# Nanobody design against a Bacteroidota DinB-like protein

The target is a DinB-like domain-containing protein from Bacteroidota, possibly one domain of it: MTTTTAPELFVKMILDRWYASIANCDTLLNSLTDETLQKEIAPGKNRGIYLLGHLIAVHDDLLILLDMGGKLYPELNEPFIKFPDKAVQQLPTVSELRTFWVKQSEVIKQKFDKLKPEEWFEKHTAVNAEDFEKEPHRNKLNIVVTRTSHLQYHLGQLQLLK

The starting binder is a nanobody (VHH): EVQLLESGGGLVQAGDSLRLSCAASGRTSSIKAIGWFRQAPGKEREFVAAIRLKGGETYYADSVKGRFTISRDNAKNTVYLQMNSLKPEDTAIYYCAAQEGIFDYDFYYPGDFDYWGQGTQVTVSS

A model of the two together, with the target as the first chain:
Amino acid sequence: MTTTTAPELFVKMILDRWYASIANCDTLLNSLTDETLQKEIAPGKNRGIYLLGHLIAVHDDLLILLDMGGKLYPELNEPFIKFPDKAVQQLPTVSELRTFWVKQSEVIKQKFDKLKPEEWFEKHTAVNAEDFEKEPHRNKLNIVVTRTSHLQYHLGQLQLLK
Amino acid sequence: EVQLLESGGGLVQAGDSLRLSCAASGRTSSIKAIGWFRQAPGKEREFVAAIRLKGGETYYADSVKGRFTISRDNAKNTVYLQMNSLKPEDTAIYYCAAQEGIFDYDFYYPGDFDYWGQGTQVTVSS
């Protein structure tokens, strides 16, 4: 049994939740047809394609927030971040979004593997040093916590399509 | 089902003030935050301000900080946007939106708002 430091342990606990959530989403997306993803999750609510594109675009912001390079799919920002569903007419296809999802998930894992445990407790890029001194929980690891929660929330919405 | 009813838009001069109202009705107990977005012709809908209904924390886009104030009337499920020192670039349709989930107070994405009003026009002439 190797001795694990507290930062190493907390990072592992939180990243394990992220990877499990990604895997759950993979499983669900593979169980849904492209046609089904075009449907609203309930009358008047977001469509599956919007939620998928939204998750991809939000996860691209994660790269920015963690100072891990630039966005992979900056073109998704307008239809899936800045506008609500149905406000933008031209969207990528479900097939394209599935490809983006898989590639992005792999890139994020590679980037996560490069951060040392202590670096996860540094401030994220959207909080200044003064605010971080007062609120040290606004660190890079907490970004993963919040985005895992965000992913699970939309994963629950997507379940309504089954 | 939640319904959001906006009011208070209009035509004003640069430097004037205007107060928008957003009344929420229906199953409002599940609502965690109410915010304002705006959209100028040919532009993307952008975040303006939001307030958490529990705790009352407020958040503002950089472009409106110091000029706009979001507030809540606890008794009426109504949220207000006080817009002071209005500029021509503030001209837009202003949308009230409500969020059932709260994921991160640093960021407000339109896709995470579950209910939307129909919008109210604010026009600021120079």
């Amino acid at each position: 049994m190797t001795t694990t430091t507290a930062p190493e342990l907390f990072v592992k606990m939180i990243l394990d939740r992220w990877y499990a959530s990604i895997a759950n989403c993979d499983t669900l997306l593979n169980s849904l047809t492209d046609e089904t993803l075009q449907k609203e999750i309930a009358p008047g609510k977001n469509r599956g394609i919007y939620l998928l594109g939204h998750l991809i675009a939000v996860h691209d912001d994660l790269l920015i927030l963690l100072d891990m390079g630039g966005k992979l799919y900056p073109e998704l920002n307008e239809p899936f971040i800045k506008f609500p569903d149905k406000a933008v007419q031209q969207l990528p296809t479900v097939s394209e979004l599935r490809t983006f999802w898989v590639k992005q998930s792999e890139v994020i894992k590679q980037k996560f593997d490069k951060l040392k445990p202590e670096e996860w407790f540094e401030k994220h890029t959207a909080v200044n040093a003064e605010d971080f001194e007062k609120e040290p929980h606004r660190n890079k690891l907490n970004i993963v916590v919040t985005r895992t929660s965000h992913l699970q929330y939309h994963l629950g919405q997507l379940q309504l399509l089954k | 089902e939640v319904q959001l009813l906006e009011s208070g838009g209009g035509l004003v001069q640069a430097g004037d003030s205007l107060r928008l109202s957003c009344a929420a009705s229906g199953r409002t107990s599940s609502i965690k935050a109410i915010g304002w977005f705006r959209q100028a012709p040919g532009k993307e809908r952008e975040f303006v301000a939001a307030i958490r209904l529990k705790g009352g924390e407020t958040y503002y886009a950089d472009s409106v900080k110091g000029r706009f104030t979001i507030s809540r009337d606890n008794a009426k499920n109504t949220v207000y946007l006080q817009m002071n020192s209005l500029k021509p670039e503030d001209t837009a349709i202003y949308y009230c939106a409500a969020q059932e989930g709260i994921f991160d107070y640093d960021f407000y994405y339109p896709g995470d708002f579950d209910y939307w009003g129909q919008g109210t026009q604010v026009t600021v002439s120079s």

The site combines helical target residues (Y50, H54, V58, D61, L65, E78, I143, T146, R147, H150, Y153, H154) with loop residues (K45, N46, F80 to P84, H124, A126). The nanobody meets it mainly through CDR3, with framework residues E44, R45 and W116 lying against the target's E78 to P84 stretch. Nanobody positions are numbered sequentially along the chain, without an antibody numbering scheme.

All structures and outcomes here are model predictions, untested in the laboratory. Mutations are always in the binder, and each variant is made from and compared with the running best, initially the starting design.

1. G111L, D112T and Y115E, all in CDR3, are together strongly disfavored by the calculation. In the starting design, the G111 backbone hydrogen-bonds to target N46, D112 to target H54, H150 and H154, and Y115 to target K45. The variant cannot be placed reliably on the target, so its new contacts are unknown, and the loss cannot be assigned to any one mutation.

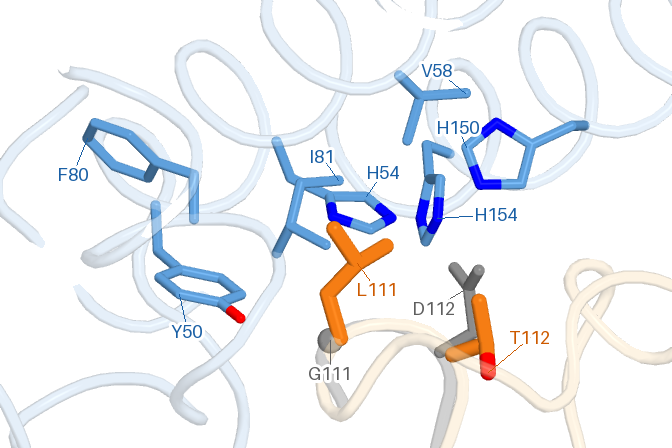
G111L and D112T overlaid on the earlier pose near target Y50, H54, H150 and H154, with old side chains in gray, new ones in orange and target residues in blue. Here and below, any dashes link polar atoms that lie close in one sampled model; some don't hold up in repeat predictions, and the text doesn't count them.

2. With E100W in CDR3, predicted affinity is lower. E100 only grazes target Y153, and the tryptophan variant has no dependable binding geometry. So small an original contact does not explain the result. A bulky ring here may disturb the shape of CDR3.

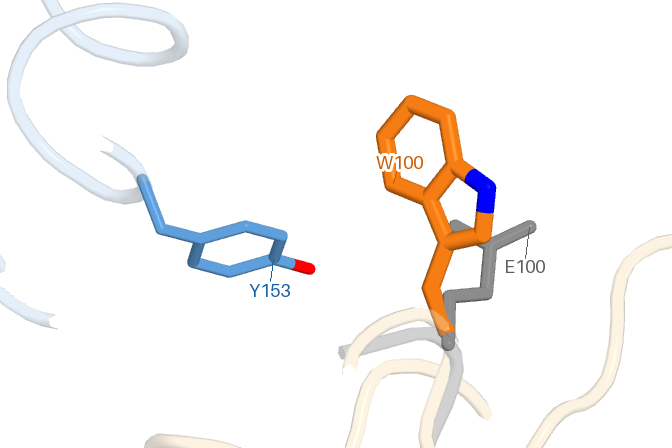
E100W beside target Y153.

3. The CDR3 combination Y109N, D114S and Y115P is much less likely to bind, by the model. Y109 rests its ring against target H54, V58 and I81 and hydrogen-bonds to D61 and R147, a span that asparagine is probably too short to cover. The hydrogen bonds from D114 to target Y153 and from Y115 to target K45 are also at stake, and proline restricts the backbone. No clear pose emerges, and any of the three could be responsible.

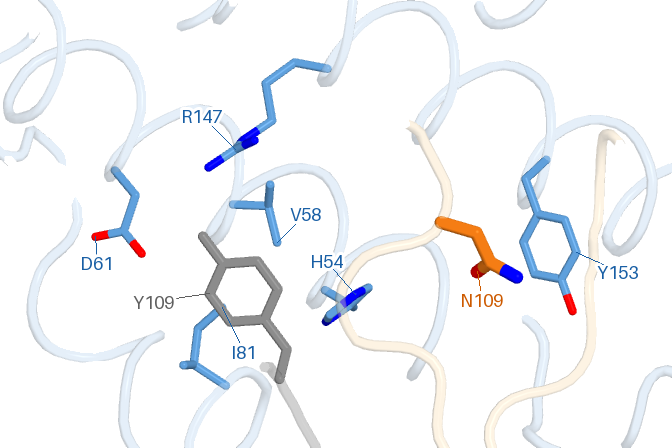
Y109N overlaid on the earlier pose among target H54, V58, D61, I81 and R147.

4. D112N alone is predicted to destabilize the complex severely. The model no longer settles on a pose, although asparagine is almost the same size as aspartate. The aspartate carboxylate can accept hydrogen bonds at both oxygens, whereas the amide replaces one oxygen with a donor and removes the charge. The inference is that target H54, H150 and H154 need the carboxylate itself.

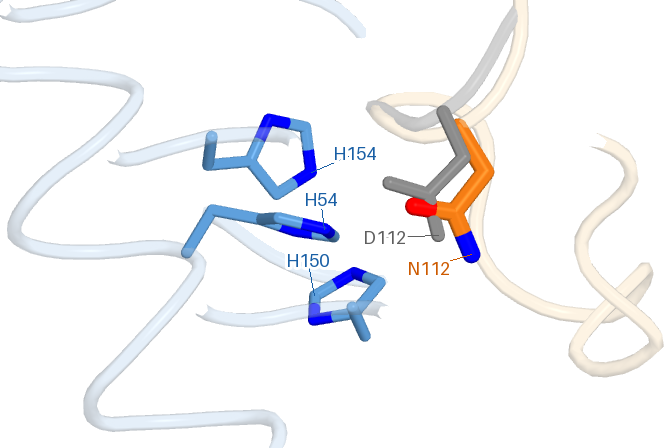
D112N overlaid on the earlier pose with target H54, H150 and H154.

5. Y105L and P110A, both in CDR3, leave predicted affinity about the same. Y105 has no consistent contact, while L105 nestles against target T146, R147 and H150. P110 lies along target I81 to P84. A110 keeps K82 and F83 and adds a backbone-to-backbone hydrogen bond with I81, plausibly helped by the backbone NH that proline lacks. Binder E100 also gains a salt bridge to target K45. However, binder E44, R45 and D104 lose their packing against target F83, P84 and T146 respectively, so gains and losses may cancel. The starting design remains the running best.

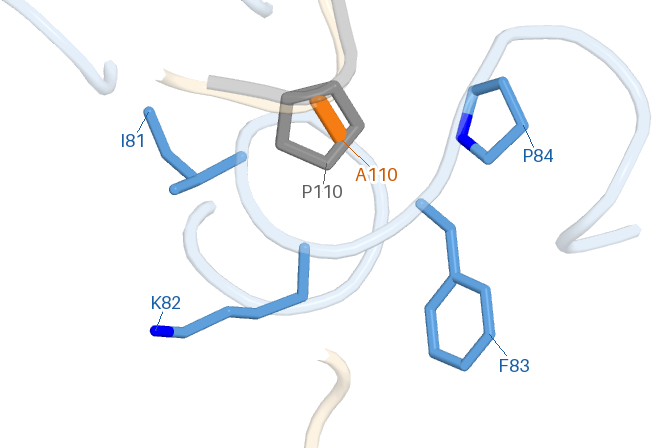
P110A against target I81, K82, F83 and P84.

6. The calculation strongly disfavors G111K. Glycine at this CDR3 position hydrogen-bonds through its backbone to target N46, and with lysine the binder's placement becomes uncertain. As this is the only mutation, it shows that the position itself is sensitive. There may be little room for a side chain, or the loop may need a backbone shape that glycine adopts most easily.

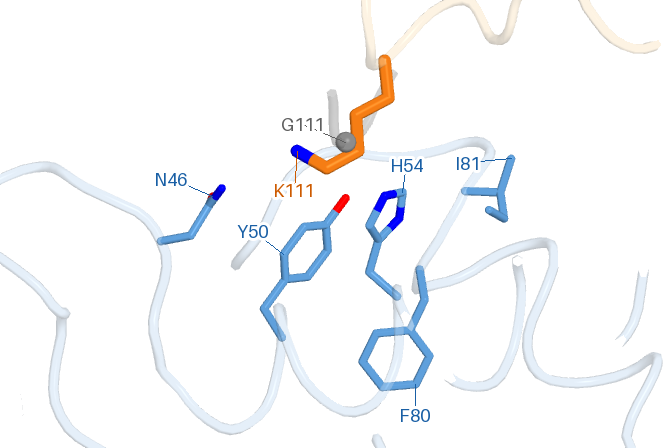
G111K near target N46, Y50, H54, F80 and I81.

7. Predicted affinity is far lower for D112N with D114Y. Both aspartates originally make hydrogen bonds, D112 to the three target histidines and D114 to target Y153, and the variant yields no trustworthy pose. D112N causes a large loss by itself in variant 4, so this result says little about D114Y, except that it provides no rescue.

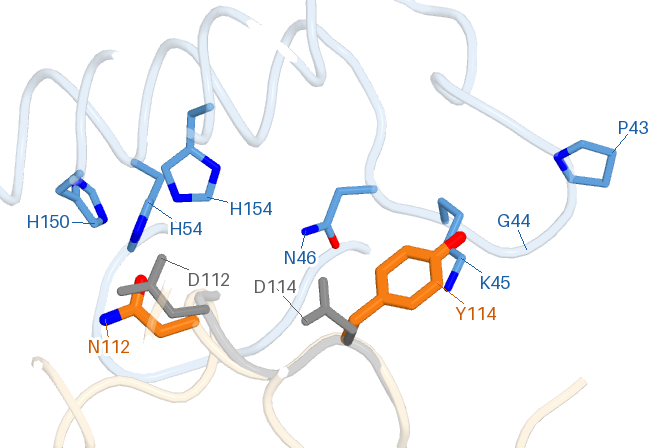
D114Y and D112N overlaid on the earlier pose near target K45, N46, H54, H150 and H154.

8. Y115R makes binding less likely, by the model. The tyrosine hydrogen-bonds to target K45, while the arginine variant lacks a well-defined pose. Losing the tyrosine's contact may be enough to explain this, and a positive charge close to a lysine could add to the cost.

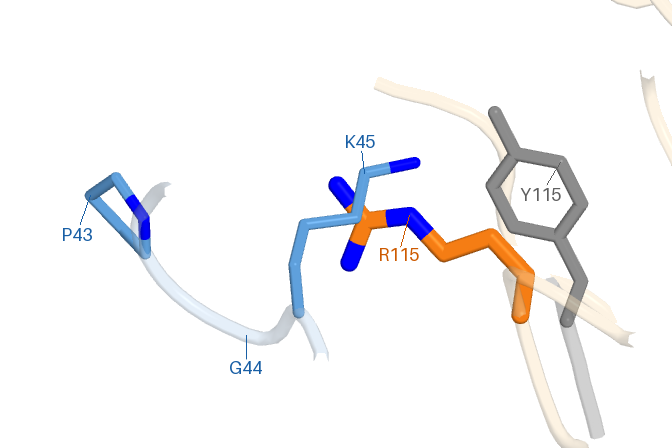
Y115R beside target P43, G44 and K45.

9. Y105L, F107Y and P110A together are favored by the calculation. L105 again sits against target T146, R147 and H150, now with a backbone hydrogen bond to R147, and A110 repeats its backbone pairing with target I81. Y107 keeps the phenylalanine's contacts with target L65 and A126 and also reaches D61. Binder D106 gains packing against target H124, and Y109 against D61. Binder E44 loses its salt bridge to target K82 and its contact with F83, and D104 eases off T146.

F107Y is the only difference from variant 5, so it tips the balance in this background, though it is not tried alone. A hydroxyl-bearing ring plausibly suits a spot between a leucine and an aspartate. All three mutations enter the running best.

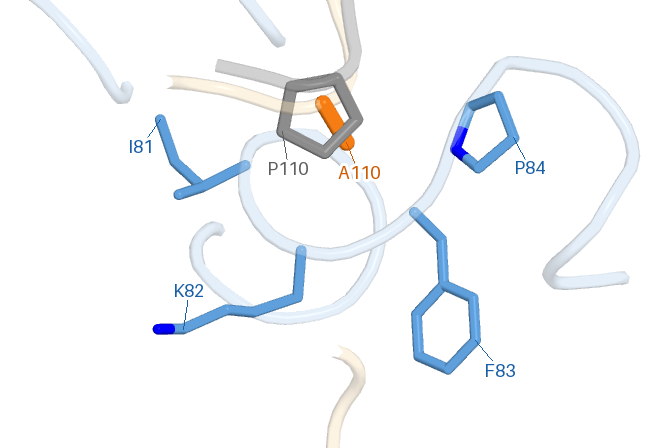
P110A with target I81, K82, F83 and P84.

10. D106V raises predicted affinity. The CDR3 aspartate touches and hydrogen-bonds to target H124 and forms a salt bridge with R138. Valine gives up these polar bonds and packs against target L65, while neighboring binder Y107 loses its contact with target A126. A likely reading is that the aspartate's bonds barely repay the cost of taking a charge out of water, so a small nonpolar group next to leucine does better. D106V is carried forward.

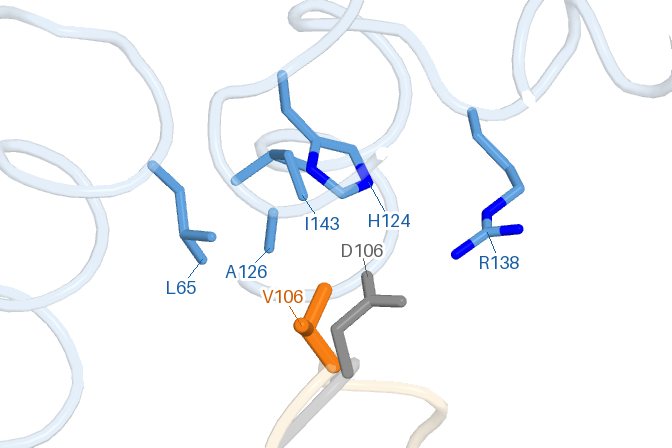
D106V among target L65, H124, A126, R138 and I143.

11. Y109K, G111R and D112T are predicted to destabilize the complex greatly. They replace the tyrosine spanning target H54, V58, D61, I81 and R147, the glycine that now just brushes N46, Y50 and their neighbors, and the aspartate bonded to the histidines. No reliable pose is found. The loss agrees with the single mutations at 111 and 112, but the share of each change is unknown.

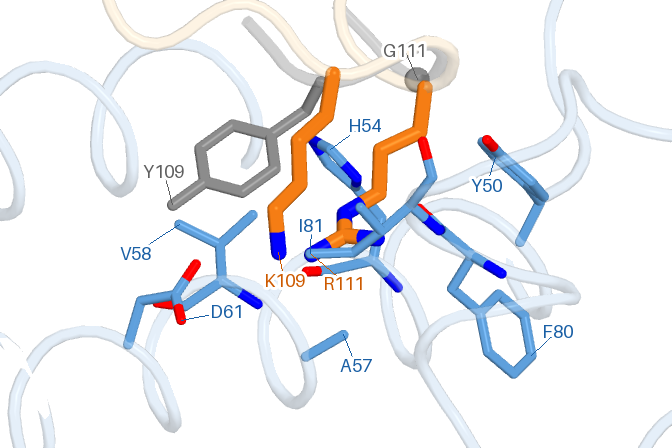
G111R and Y109K overlaid on the earlier pose near target Y50, H54, V58, D61 and I81.

12. With F103L, Y107W and Y115Q in CDR3, binding is far less likely, by the model. In the running best, F103 lies against target H150 and Y153, Y107 against D61 and L65, and Y115 hydrogen-bonds to K45. The variant's position on the target is unresolved. Leucine removes a flat aromatic face, tryptophan needs more room and glutamine has a different reach, but these possible costs cannot be separated.

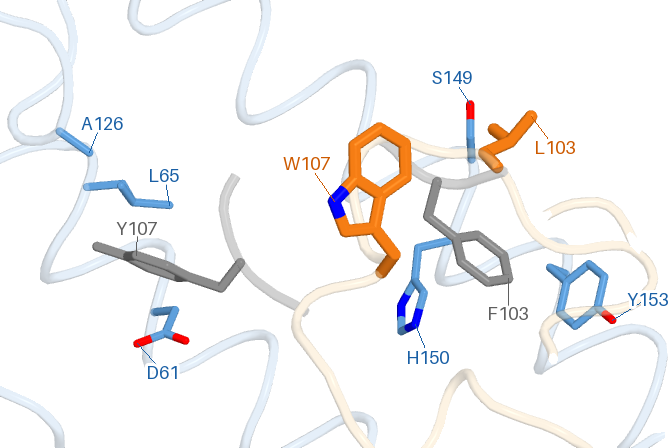
Y107W and F103L overlaid on the earlier pose near target D61, L65, H150 and Y153.

13. The pair A33E, in CDR1, and G101A, in CDR3, is predicted to stabilize the complex. Position 33 has no persistent target contact before or after. G101 only skims target Y153, whereas A101 packs against it. The added methyl group offers the simplest explanation and may also stiffen the loop, but an indirect contribution from E33 cannot be excluded. Both mutations join the running best.

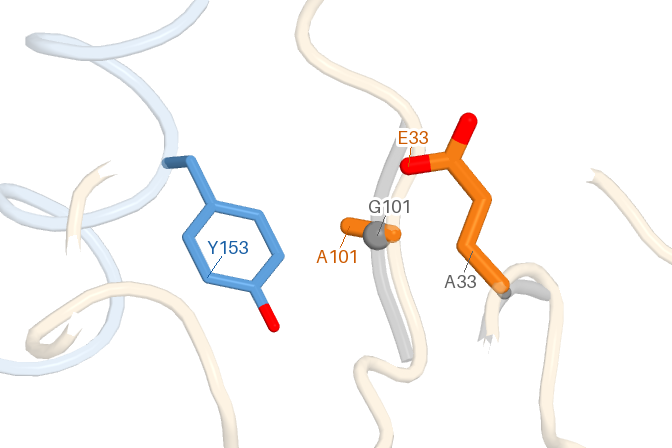
G101A and A33E, with target Y153.

14. Y109L, A110L and D112T give much lower predicted affinity. The model finds no convincing arrangement of the complex. Leucine at 109 cannot make the tyrosine's side-chain hydrogen bonds to target D61 and R147, and leucine at 110 adds bulk where alanine fits against target I81 to F83. The carboxylate at 112 is also gone, which might account for the result on its own.

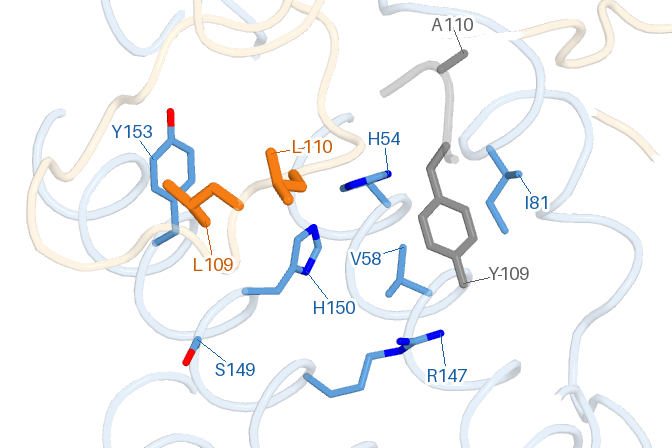
Y109L and A110L overlaid on the earlier pose near target H54, V58, I81 and R147.

15. G111S with D112F is heavily disfavored by the calculation. Both new residues do make contacts. Where glycine touches the target only lightly, S111 packs against Y50 and I81 and hydrogen-bonds to H54 and the backbones of F80 and I81. F112 lies against target H54, V58 and H150, but the aspartate's hydrogen bonds to the histidines disappear. Binder Y109 also loses packing with target H54 and D61, and A110 with F83. The new contacts apparently cannot replace that network, although serine's own effect is not isolated.

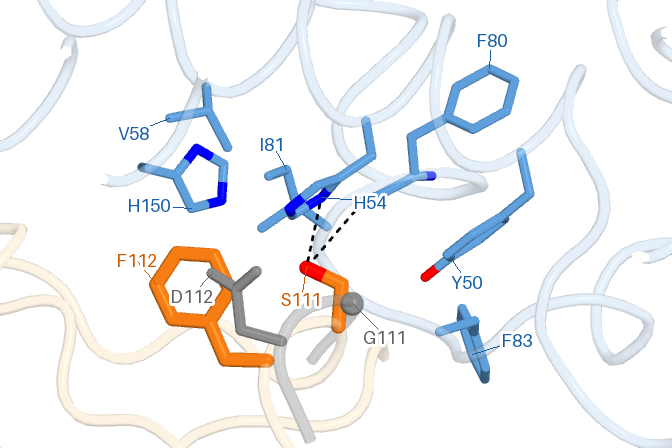
G111S and D112F among target Y50, H54, V58, F80, I81 and H150.

16. For L105E, predicted affinity drops sharply. Leucine packs against target T146, R147 and H150 and bonds to R147 through its backbone, while glutamate holds no lasting contact, not even a salt bridge with that arginine. Lost contacts may not be the whole explanation, since the original tyrosine also makes none. A negative charge here may additionally unsettle the loop or be costly to bury.

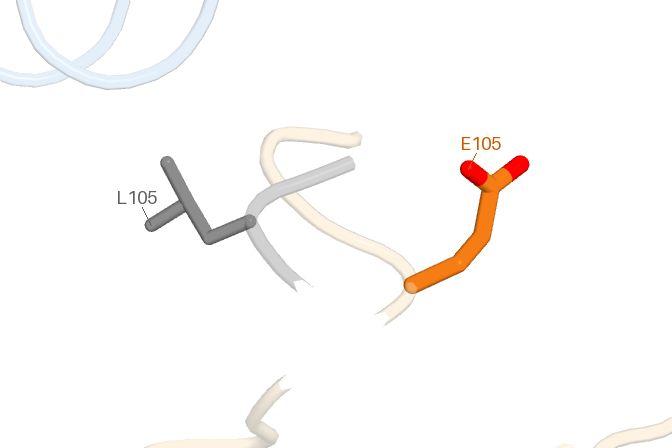
L105E, with the old binder overlaid on the new pose and no target residue close enough to draw.

17. D104N makes essentially no difference to predicted affinity. D104 forms a salt bridge with target R147 in the starting design, but in the running best it only brushes T146, as does asparagine. The same substitution that is so costly at 112 is thus tolerated at this peripheral CDR3 position. It is not carried forward.

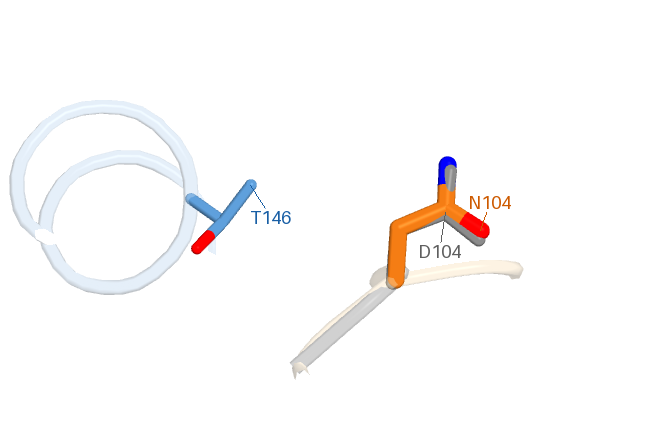
D104N beside target T146.

The best design overall is variant 13, which carries A33E, G101A, Y105L, D106V, F107Y and P110A. Its predicted affinity is far higher than that of the starting design, and its interface is modelled with confidence.

Final sequence: EVQLLESGGGLVQAGDSLRLSCAASGRTSSIKEIGWFRQAPGKEREFVAAIRLKGGETYYADSVKGRFTISRDNAKNTVYLQMNSLKPEDTAIYYCAAQEAIFDLVYYYAGDFDYWGQGTQVTVSS

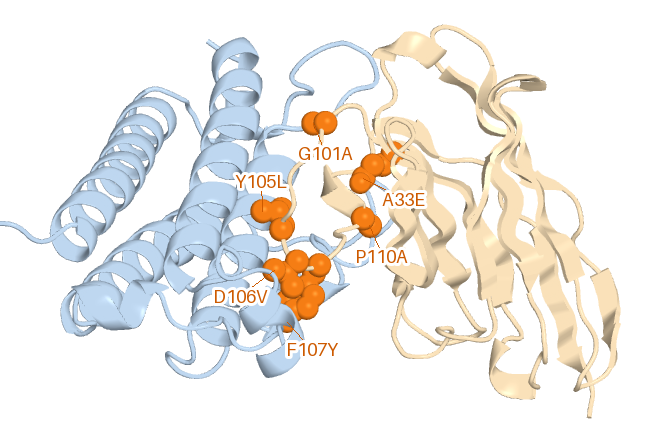
The final complex, with the target in pale blue, the binder in pale orange and side chains that differ from the start as orange spheres.

Against this target, the predictions favor a CDR3 with aspartate at 112, facing target H54, H150 and H154, and glycine at 111. They also favor keeping tyrosine at 109, which combines ring packing with hydrogen bonds to target D61 and R147, although it is only ever changed alongside other residues.

Around this core, the favored side chains are mostly nonpolar or aromatic. Binder A101 and F103 cover target Y153, L105 meets T146, R147 and H150, V106 meets L65 and H124, and Y107 lies between D61 and L65. A110 pairs its backbone with target I81, and framework Q39, E44, R45 and W116 support the contact with the target's E78 to P84 stretch. Position 104 accepts either aspartate or asparagine.

The predictions argue against removing the carboxylate at 112, putting a large side chain at 111 or placing glutamate at 105, and less strongly against tryptophan at 100 or arginine in place of Y115.